# Reshaping a minibinder for UPF0237 protein DRQ18_00665

A glutamine stands between two isoleucines on one strand of the bacterial UPF0237 protein DRQ18_00665, a polar side chain among oily neighbours. An 83-residue minibinder is modelled against this strand and the adjoining helix and loops.

Target: MGLEPTKGKKVIVTVVGKDRPGIVAAMSGKIASFNVNILEISQTILSGYFTMTMVCDLSTGNTDFSTFKQELEREGERIGVRVYVQDEEIFRYTQRI

Starting binder: GPGMRVREKLRSRRASVWVIEMEDGRFYVFLVEEDQRAAASRFFDDAFPGSSEDYHVRLRLVKTVPSLEEARRVAREAIREYQ

Structure prediction before any mutation:
Amino acid sequence: MGLEPTKGKKVIVTVVGKDRPGIVAAMSGKIASFNVNILEISQTILSGYFTMTMVCDLSTGNTDFSTFKQELEREGERIGVRVYVQDEEIFRYTQRI
Amino acid sequence: GPGMRVREKLRSRRASVWVIEMEDGRFYVFLVEEDQRAAASRFFDDAFPGSSEDYHVRLRLVKTVPSLEEARRVAREAIREYQ
Repeated sequence: MGLEPTKGKKVIVTVVGKDRPGIVAAMSGKIASFNVNILEISQTILSGYFTMTMVCDLSTGNTDFSTFKQELEREGERIGVRVYVQDEEIFRYTQRI
Repeated sequence: GPGMRVREKLRSRRASVWVIEMEDGRFYVFLVEEDQRAAASRFFDDAFPGSSEDYHVRLRLVKTVPSLEEARRVAREAIREYQ
């Protein structure tokens, strides 16, 4: 019998690419379309390269992790940036002790 | 900028509290330390990363609420901690 463990409620969305207008609005708008809360935003622009990390709370959303990840990665492709979506539980596990 | 609209800013000696209306109709109340104020302004303006300068911003969410009225209440409470 397979148990599908509930992934953590928090998801880390990382966006990387060449800085251009509209990236923040596109990504935040897509996240909001799933009723997902953004808990924290960190953004760095260095030498024209854009890096943004958003901690998101999937527990408020109307989607599962796989769908959320797929749709955000598609949005990144549409606007010309790379998007990485990680379950915080896996991230937290690998950083224990 | 599109998808995010600054509705209110409250400022004290050490910090400010920004109320942001998100495209989904929710209101996010962010705490912005004074040294982050210019960076936060750039971040929320989105249409103006037009400066090619390097920058970094870190924003902390105080609370998400469903109405502007409640967001204002939360913001006033939050800023009192920094008087």

Every structure and binding outcome here is a computed prediction, never an experimental measurement.

The binder's fourth strand pairs with the target strand carrying that glutamine, Q43. All mutations are in the binder, and each variant is made from the current lead, initially the starting design.

## F43R

Binder F43, in the first helix, packs against target V24, I41 and Q43. What would you expect arginine to do to binding?

Result: Probably weaken it, the model predicts. No reliable complex emerges, plausibly because a charge suits this largely hydrophobic patch poorly.

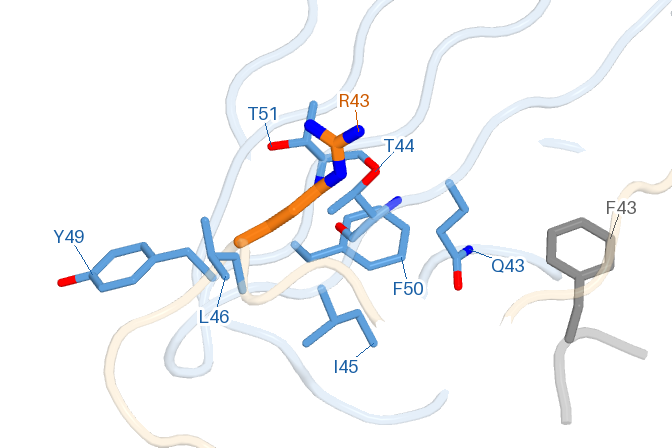
F43R overlaid on the earlier pose near target Q43 and I45, with the old side chain gray, the new orange and target residues blue. Dashes in these pictures mark polar contacts in a single prediction; the text counts only contacts that most of the models share.

## Y28D/D46A/Y55R/L61V

Binder Y28 grazes target V36, N37 and I38, while D46 has no steady partner. Y55 hydrogen-bonds to target Q43 and pairs with I45, and L61 rests on L39. Can this variant out-bind the current lead?

Result: No, predicted binding falls short. The placement is uncertain, and no single mutation can be blamed.

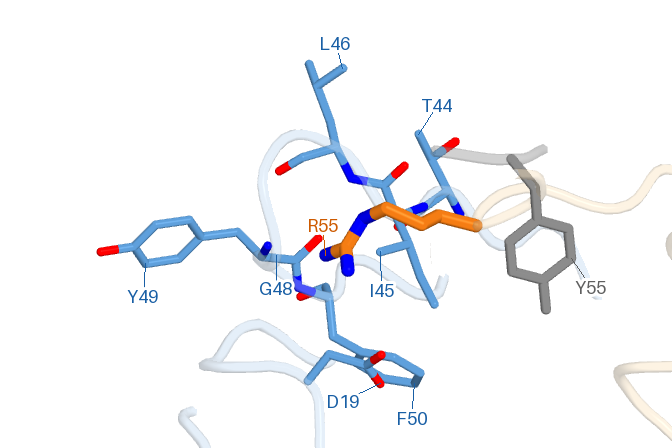
Y55R overlaid on the earlier pose near target T44, I45 and L46.

## M4H/D46L/D54W

Binder M4 touches target V24, and D46 lacks a regular contact. Loop residue D54 lies against target I45 and L46 and hydrogen-bonds to the S47 backbone. How does this variant compare?

Result: It is predicted to bind more weakly, with no dependable pose. Tryptophan cannot accept hydrogen bonds as aspartate does, which may contribute.

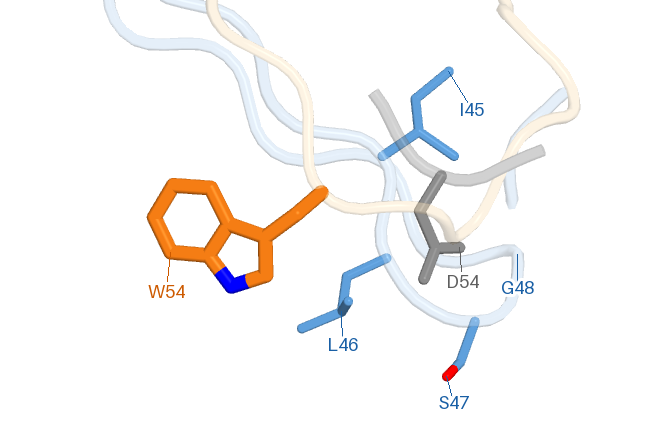
D54W overlaid on the earlier pose beside target I45, L46 and S47.

## R26M/F43L/Y55D/L61F

Binder R26 hydrogen-bonds to target N35 and N37. F43 covers the target's V24 patch, Y55 meets Q43 and I45, and L61 meets L39. Does this variant retain, exceed or fall short of the current lead's binding?

Result: It falls short in the prediction, and its position is unresolved. Polar and hydrophobic contacts change together, so the cause is unclear.

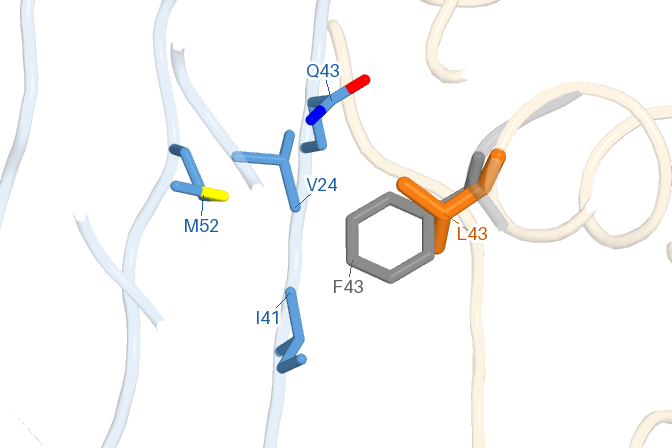
F43L overlaid on the earlier pose among target V24, I41, Q43 and M52.

## P49A

Binder P49, in a loop, only brushes target D19. What should alanine do to binding, if anything?

Result: Probably strengthen it, according to the model, so P49A is carried forward. A49 brushes target P21 instead. Such light contact explains little, though removing proline may let the loop settle differently.

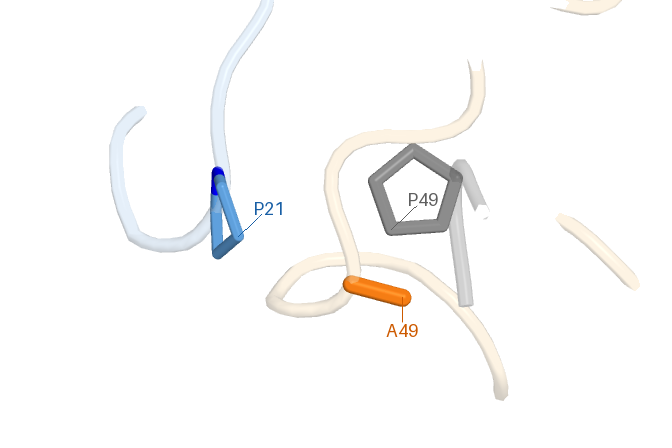
P49A beside target P21, with the old binder overlaid on the new pose.

## D24N/Y28Q/Y55R

Binder D24 grazes target A32, and Y28 now has no steady partner. Y55 engages target Q43 and I45. Can this variant out-bind the current lead?

Result: Yes, by a wide predicted margin, and all three mutations are kept. N24 packs on target A32 and hydrogen-bonds to its backbone and to N35. Q28 lies against target N37 and bonds to the I38 backbone. R55 keeps the I45 contacts but loses those with Q43. Elsewhere, binder S52 gains a backbone hydrogen bond to target D19, and binder T64 bonds to target N37.

Amides both donate and accept hydrogen bonds, which may suit this polar edge. Credit cannot be divided, however: Y55R also appeared in a variant predicted to be weaker.

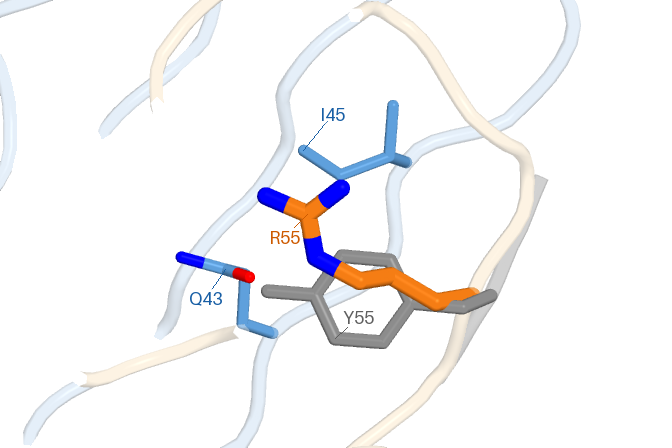
Y55R beside target Q43 and I45.

## N24M/E53I/D54V/L61F

Binder N24 bonds to target A32 and N35, E53 skims I45, D54 bonds to the S47 backbone, and L61 pairs with L39. How does this variant bind by comparison?

Result: Far more weakly, as modelled, and without a trustworthy pose. Replacing hydrogen-bonding side chains with hydrophobic ones is a possible cause.

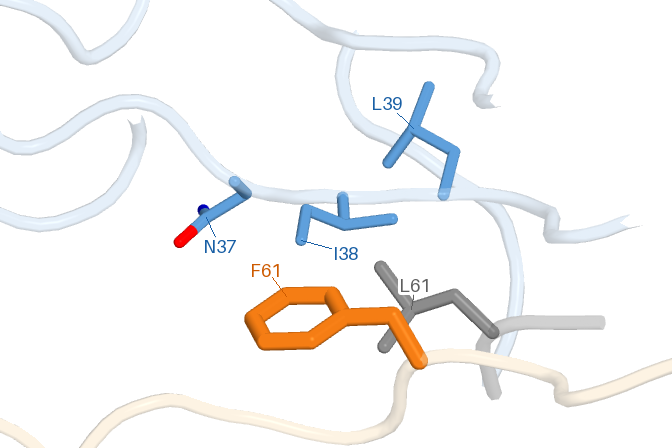
L61F near target N37, I38 and L39.

## F30M/G50Y/R55H

Binder F30 lightly touches target I38, and G50 skims D19, R20 and P21. R55 pairs with and packs against target I45. Is binding retained, exceeded or reduced?

Result: Predicted binding is greatly reduced. Binder Y50 packs on the target's D19 loop, H55 adds a hydrogen bond to target Q43, and M30 remains peripheral. Yet binder Q28, A49 and S52 lose contacts, so local gains may disturb the wider fit.

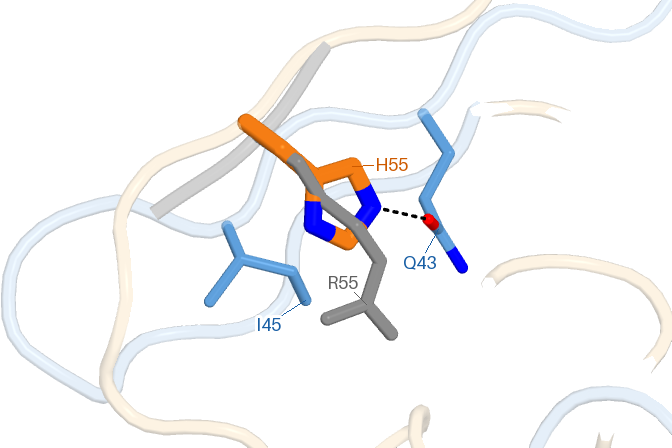
R55H beside target Q43 and I45.

## R55F/V57Q/R60H

On the binder's fourth strand, R55 pairs with target I45, V57 pairs with Q43, and R60 lies against E40. What would you expect these mutations to do?

Result: Weaken binding sharply, the model predicts. No convincing complex forms. Losing a strand-favoring valine or the positive charge beside target E40 could contribute.

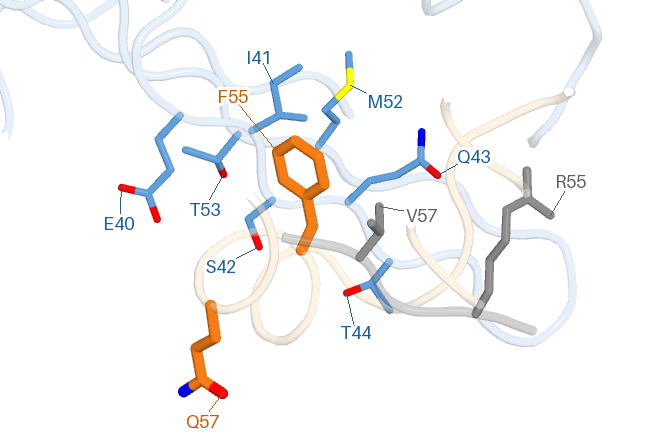
R55F/V57Q overlaid on the earlier pose along target I41, S42, Q43 and T44.

## F43Q/D54K/E81D

Binder F43 now contacts target V24, I41, Q43 and M52. D54 touches target L46 and S47, while E81 has no regular partner. Can this variant out-bind the current lead?

Result: No, it falls far short in the prediction. The pose shifts: the binder's new glutamine bonds to target D19 and packs on V24 and F50, while binder K54 lacks the S47 bond. Losing the aromatic anchor may allow the slide, though that mutation is not isolated.

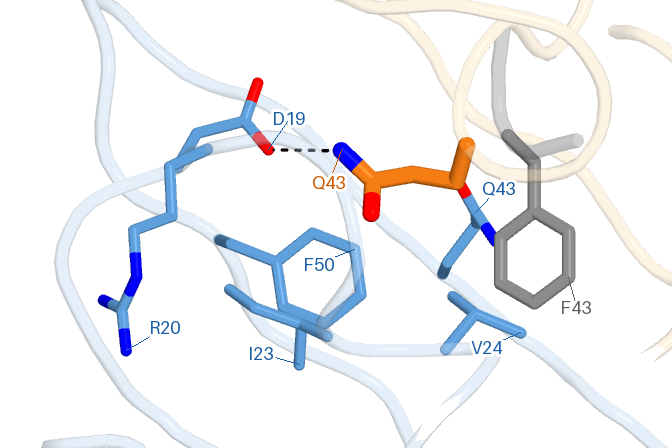
F43Q near target D19, V24 and F50, with the old binder overlaid on the new pose.

## R55K

Binder R55 meets target I45 through both backbone pairing and packing. How does the lysine variant compare?

Result: It is predicted to bind more weakly. K55 keeps the pairing but loses the packing, and binder Q28 and S52 lose contacts too. Charge alone seems insufficient; arginine's broad, flat tip may cover target I45 better.

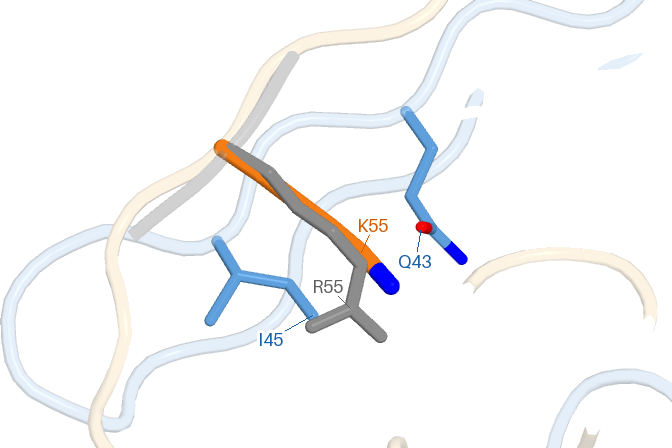
R55K beside target Q43 and I45.

## F30I/R55A/E77S

Binder F30 grazes target I38, R55 rests on I45, and E77, in the second helix, makes no steady contact. Does this variant retain, exceed or fall short of the current lead's binding?

Result: It falls far short computationally, with no settled placement. Alanine probably cannot cover target I45, although the other mutations may matter too.

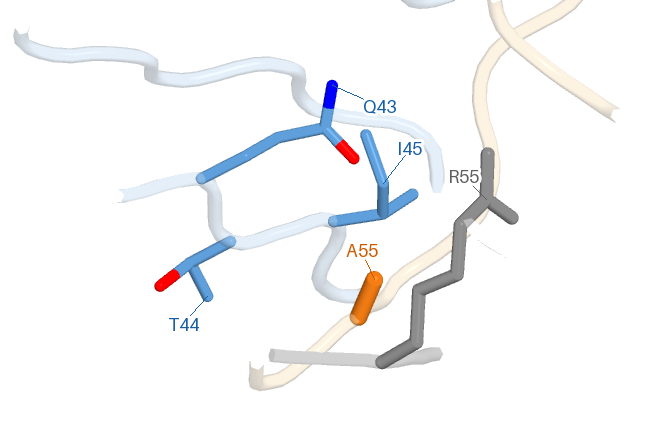
R55A overlaid on the earlier pose near target Q43, T44 and I45.

## F43W

Binder F43 sits among target V24, I41, Q43 and M52. What would you expect a larger ring to do?

Result: Weaken predicted binding greatly. W43 touches the same residues, and binder R55 even gains a salt bridge to target D19. However, binder A49 and S52 lose their contacts with the target's D19 loop, suggesting that the extra bulk displaces the binder's neighbouring loop.

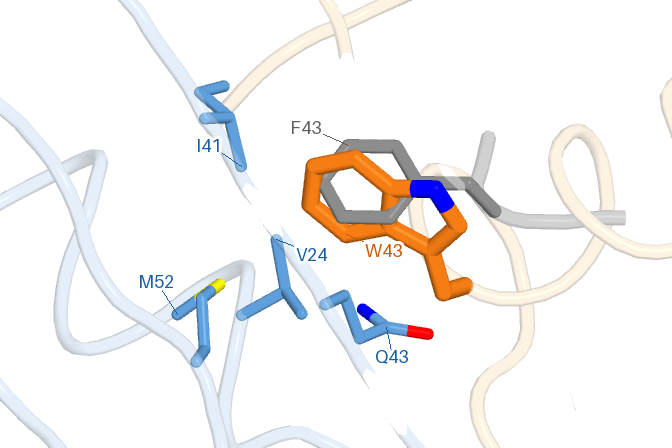
F43W among target V24, I41, Q43 and M52.

## N24S

Binder N24 hydrogen-bonds to target N35 and the A32 backbone. Can the serine variant out-bind the current lead?

Result: No, its modelled binding is much weaker. S24 only skims both partners, probably because it is too short. New hydrogen bonds from binder R26 and R55 do not appear to compensate.

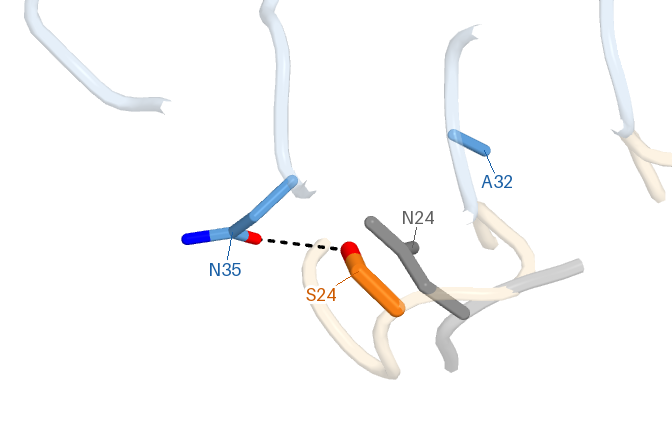
N24S beside target A32 and N35.

## V57L

Binder V57 pairs with target Q43 through its backbone. How does the leucine variant bind by comparison?

Result: Far more weakly, the model predicts. The pairing survives, but binder H56 loses its bond to the target Q43 backbone, and binder S52 its bond to target D19. Valine's compact, beta-branched shape may hold the strand better.

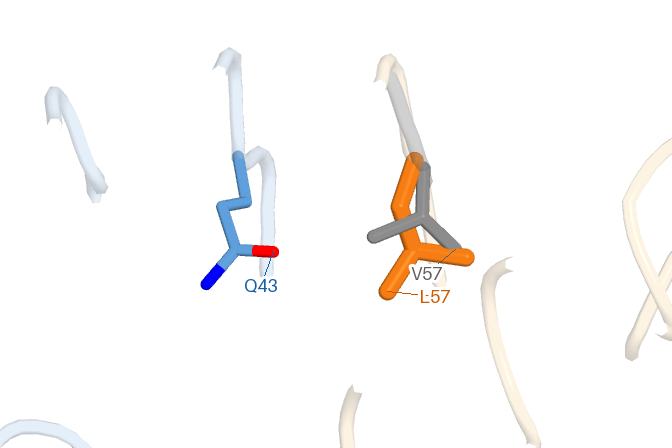
V57L beside target Q43.

## N24Q

Binder N24 links target A32 and N35 through its amide. Does a longer amide retain, exceed or fall short of that binding?

Result: It falls far short in the model. Q24 loses both bonds and merely brushes target S33. Together with serine, this suggests that the position needs asparagine's particular reach.

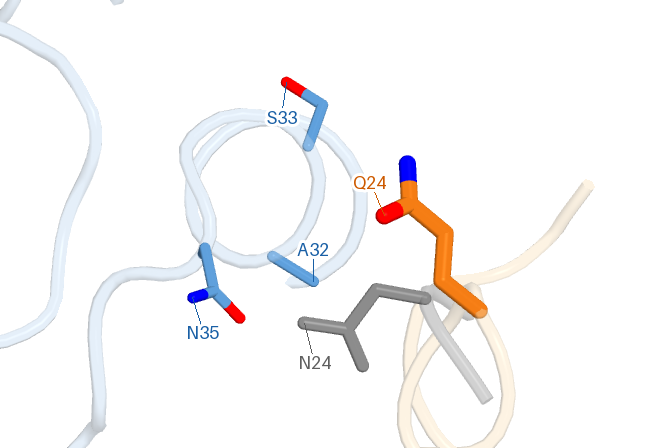
N24Q near target A32, S33 and N35.

## L31M/S52Y/E53I/T64S

Binder L31 has no steady partner. S52 makes a backbone bond to target D19, E53 skims I45, and T64 bonds to N37. What would you expect these mutations to do to binding?

Result: Probably little. The prediction is about level, and the current lead stays. Binder S64 still bonds to target N37. Y52 loses the target D19 bond, but binder G50 supplies another, perhaps compensating.

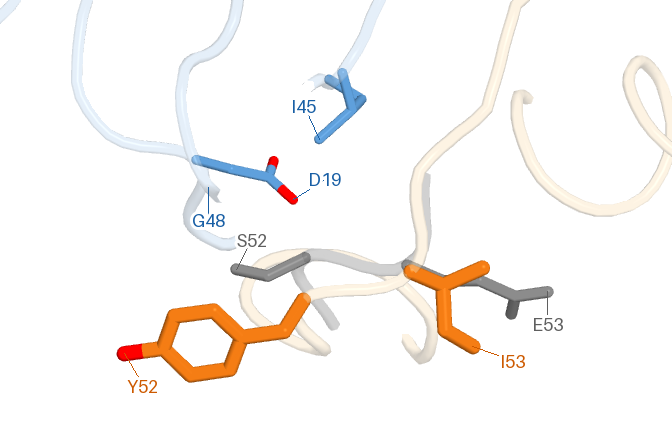
S52Y/E53I near target D19, I45 and G48.

## E23A/L31V/S41E/F48P

Binder E23 packs against target G29, whereas L31, S41 and F48 make no steady contact. Can this variant out-bind the current lead?

Result: Yes, it is predicted to, and all four mutations are kept. Binder P48 packs on target D19, R20 and P21, while binder D46 now bonds to the target G22 backbone and touches V24. A23 only grazes the target, and V31 and E41 have no regular partners. Proline may shape the loop to fit, although no variant tests it alone.

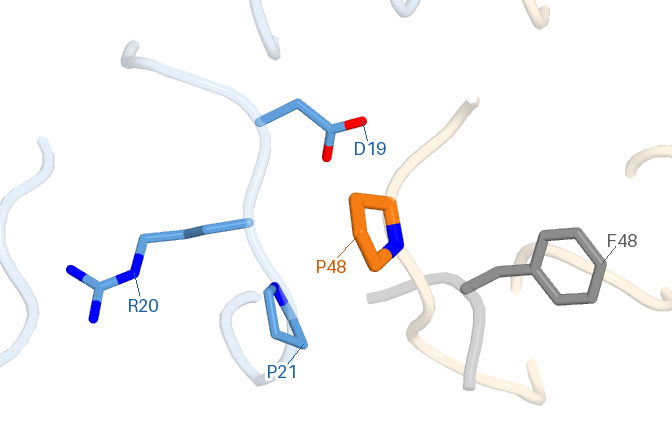
F48P against target D19, R20 and P21, with the old binder overlaid on the new pose.

## The final design

The best design overall carries E23A/D24N/Y28Q/L31V/S41E/F48P/P49A/Y55R. It is predicted to bind far better than the starting design, with a confidently modelled interface.

Final binder: GPGMRVREKLRSRRASVWVIEMANGRFQVFVVEEDQRAAAERFFDDAPAGSSEDRHVRLRLVKTVPSLEEARRVAREAIREYQ

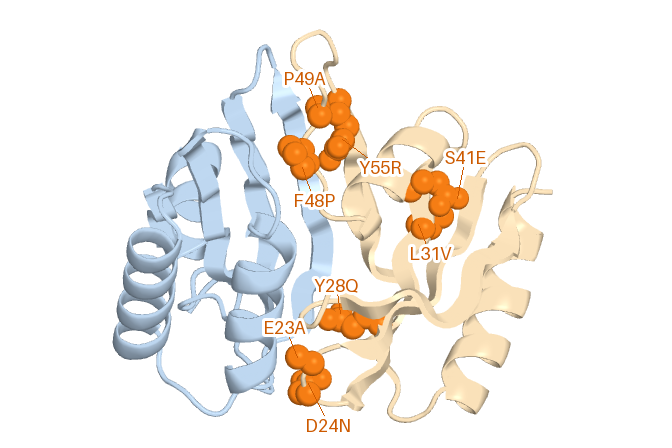
The final complex, target pale blue and binder pale orange, with side chains that differ from the start as orange spheres.

## What this target wants

The predictions favor a paired strand, with binder R55, V57, L59 and L61 bonding backbone to backbone with target I45, Q43, I41 and L39. They prefer arginine to lysine at binder position 55, and valine to leucine at 57. Binder R58 adds a salt bridge to target E40.

Over target V24, I41, Q43 and M52, they favor phenylalanine at binder position 43. At the polar edge, asparagine at binder position 24 reaches target A32 and N35, supported by binder Q28 at target N37 and I38. In the best model, binder D46, P48 and A49 fit the target's D19 loop and the start of its helix, while binder D54 holds the target S47 backbone.

The predictions disfavor charge or extra bulk at binder position 43, shorter or longer replacements for binder N24, and new contacts gained at the expense of the surrounding fit.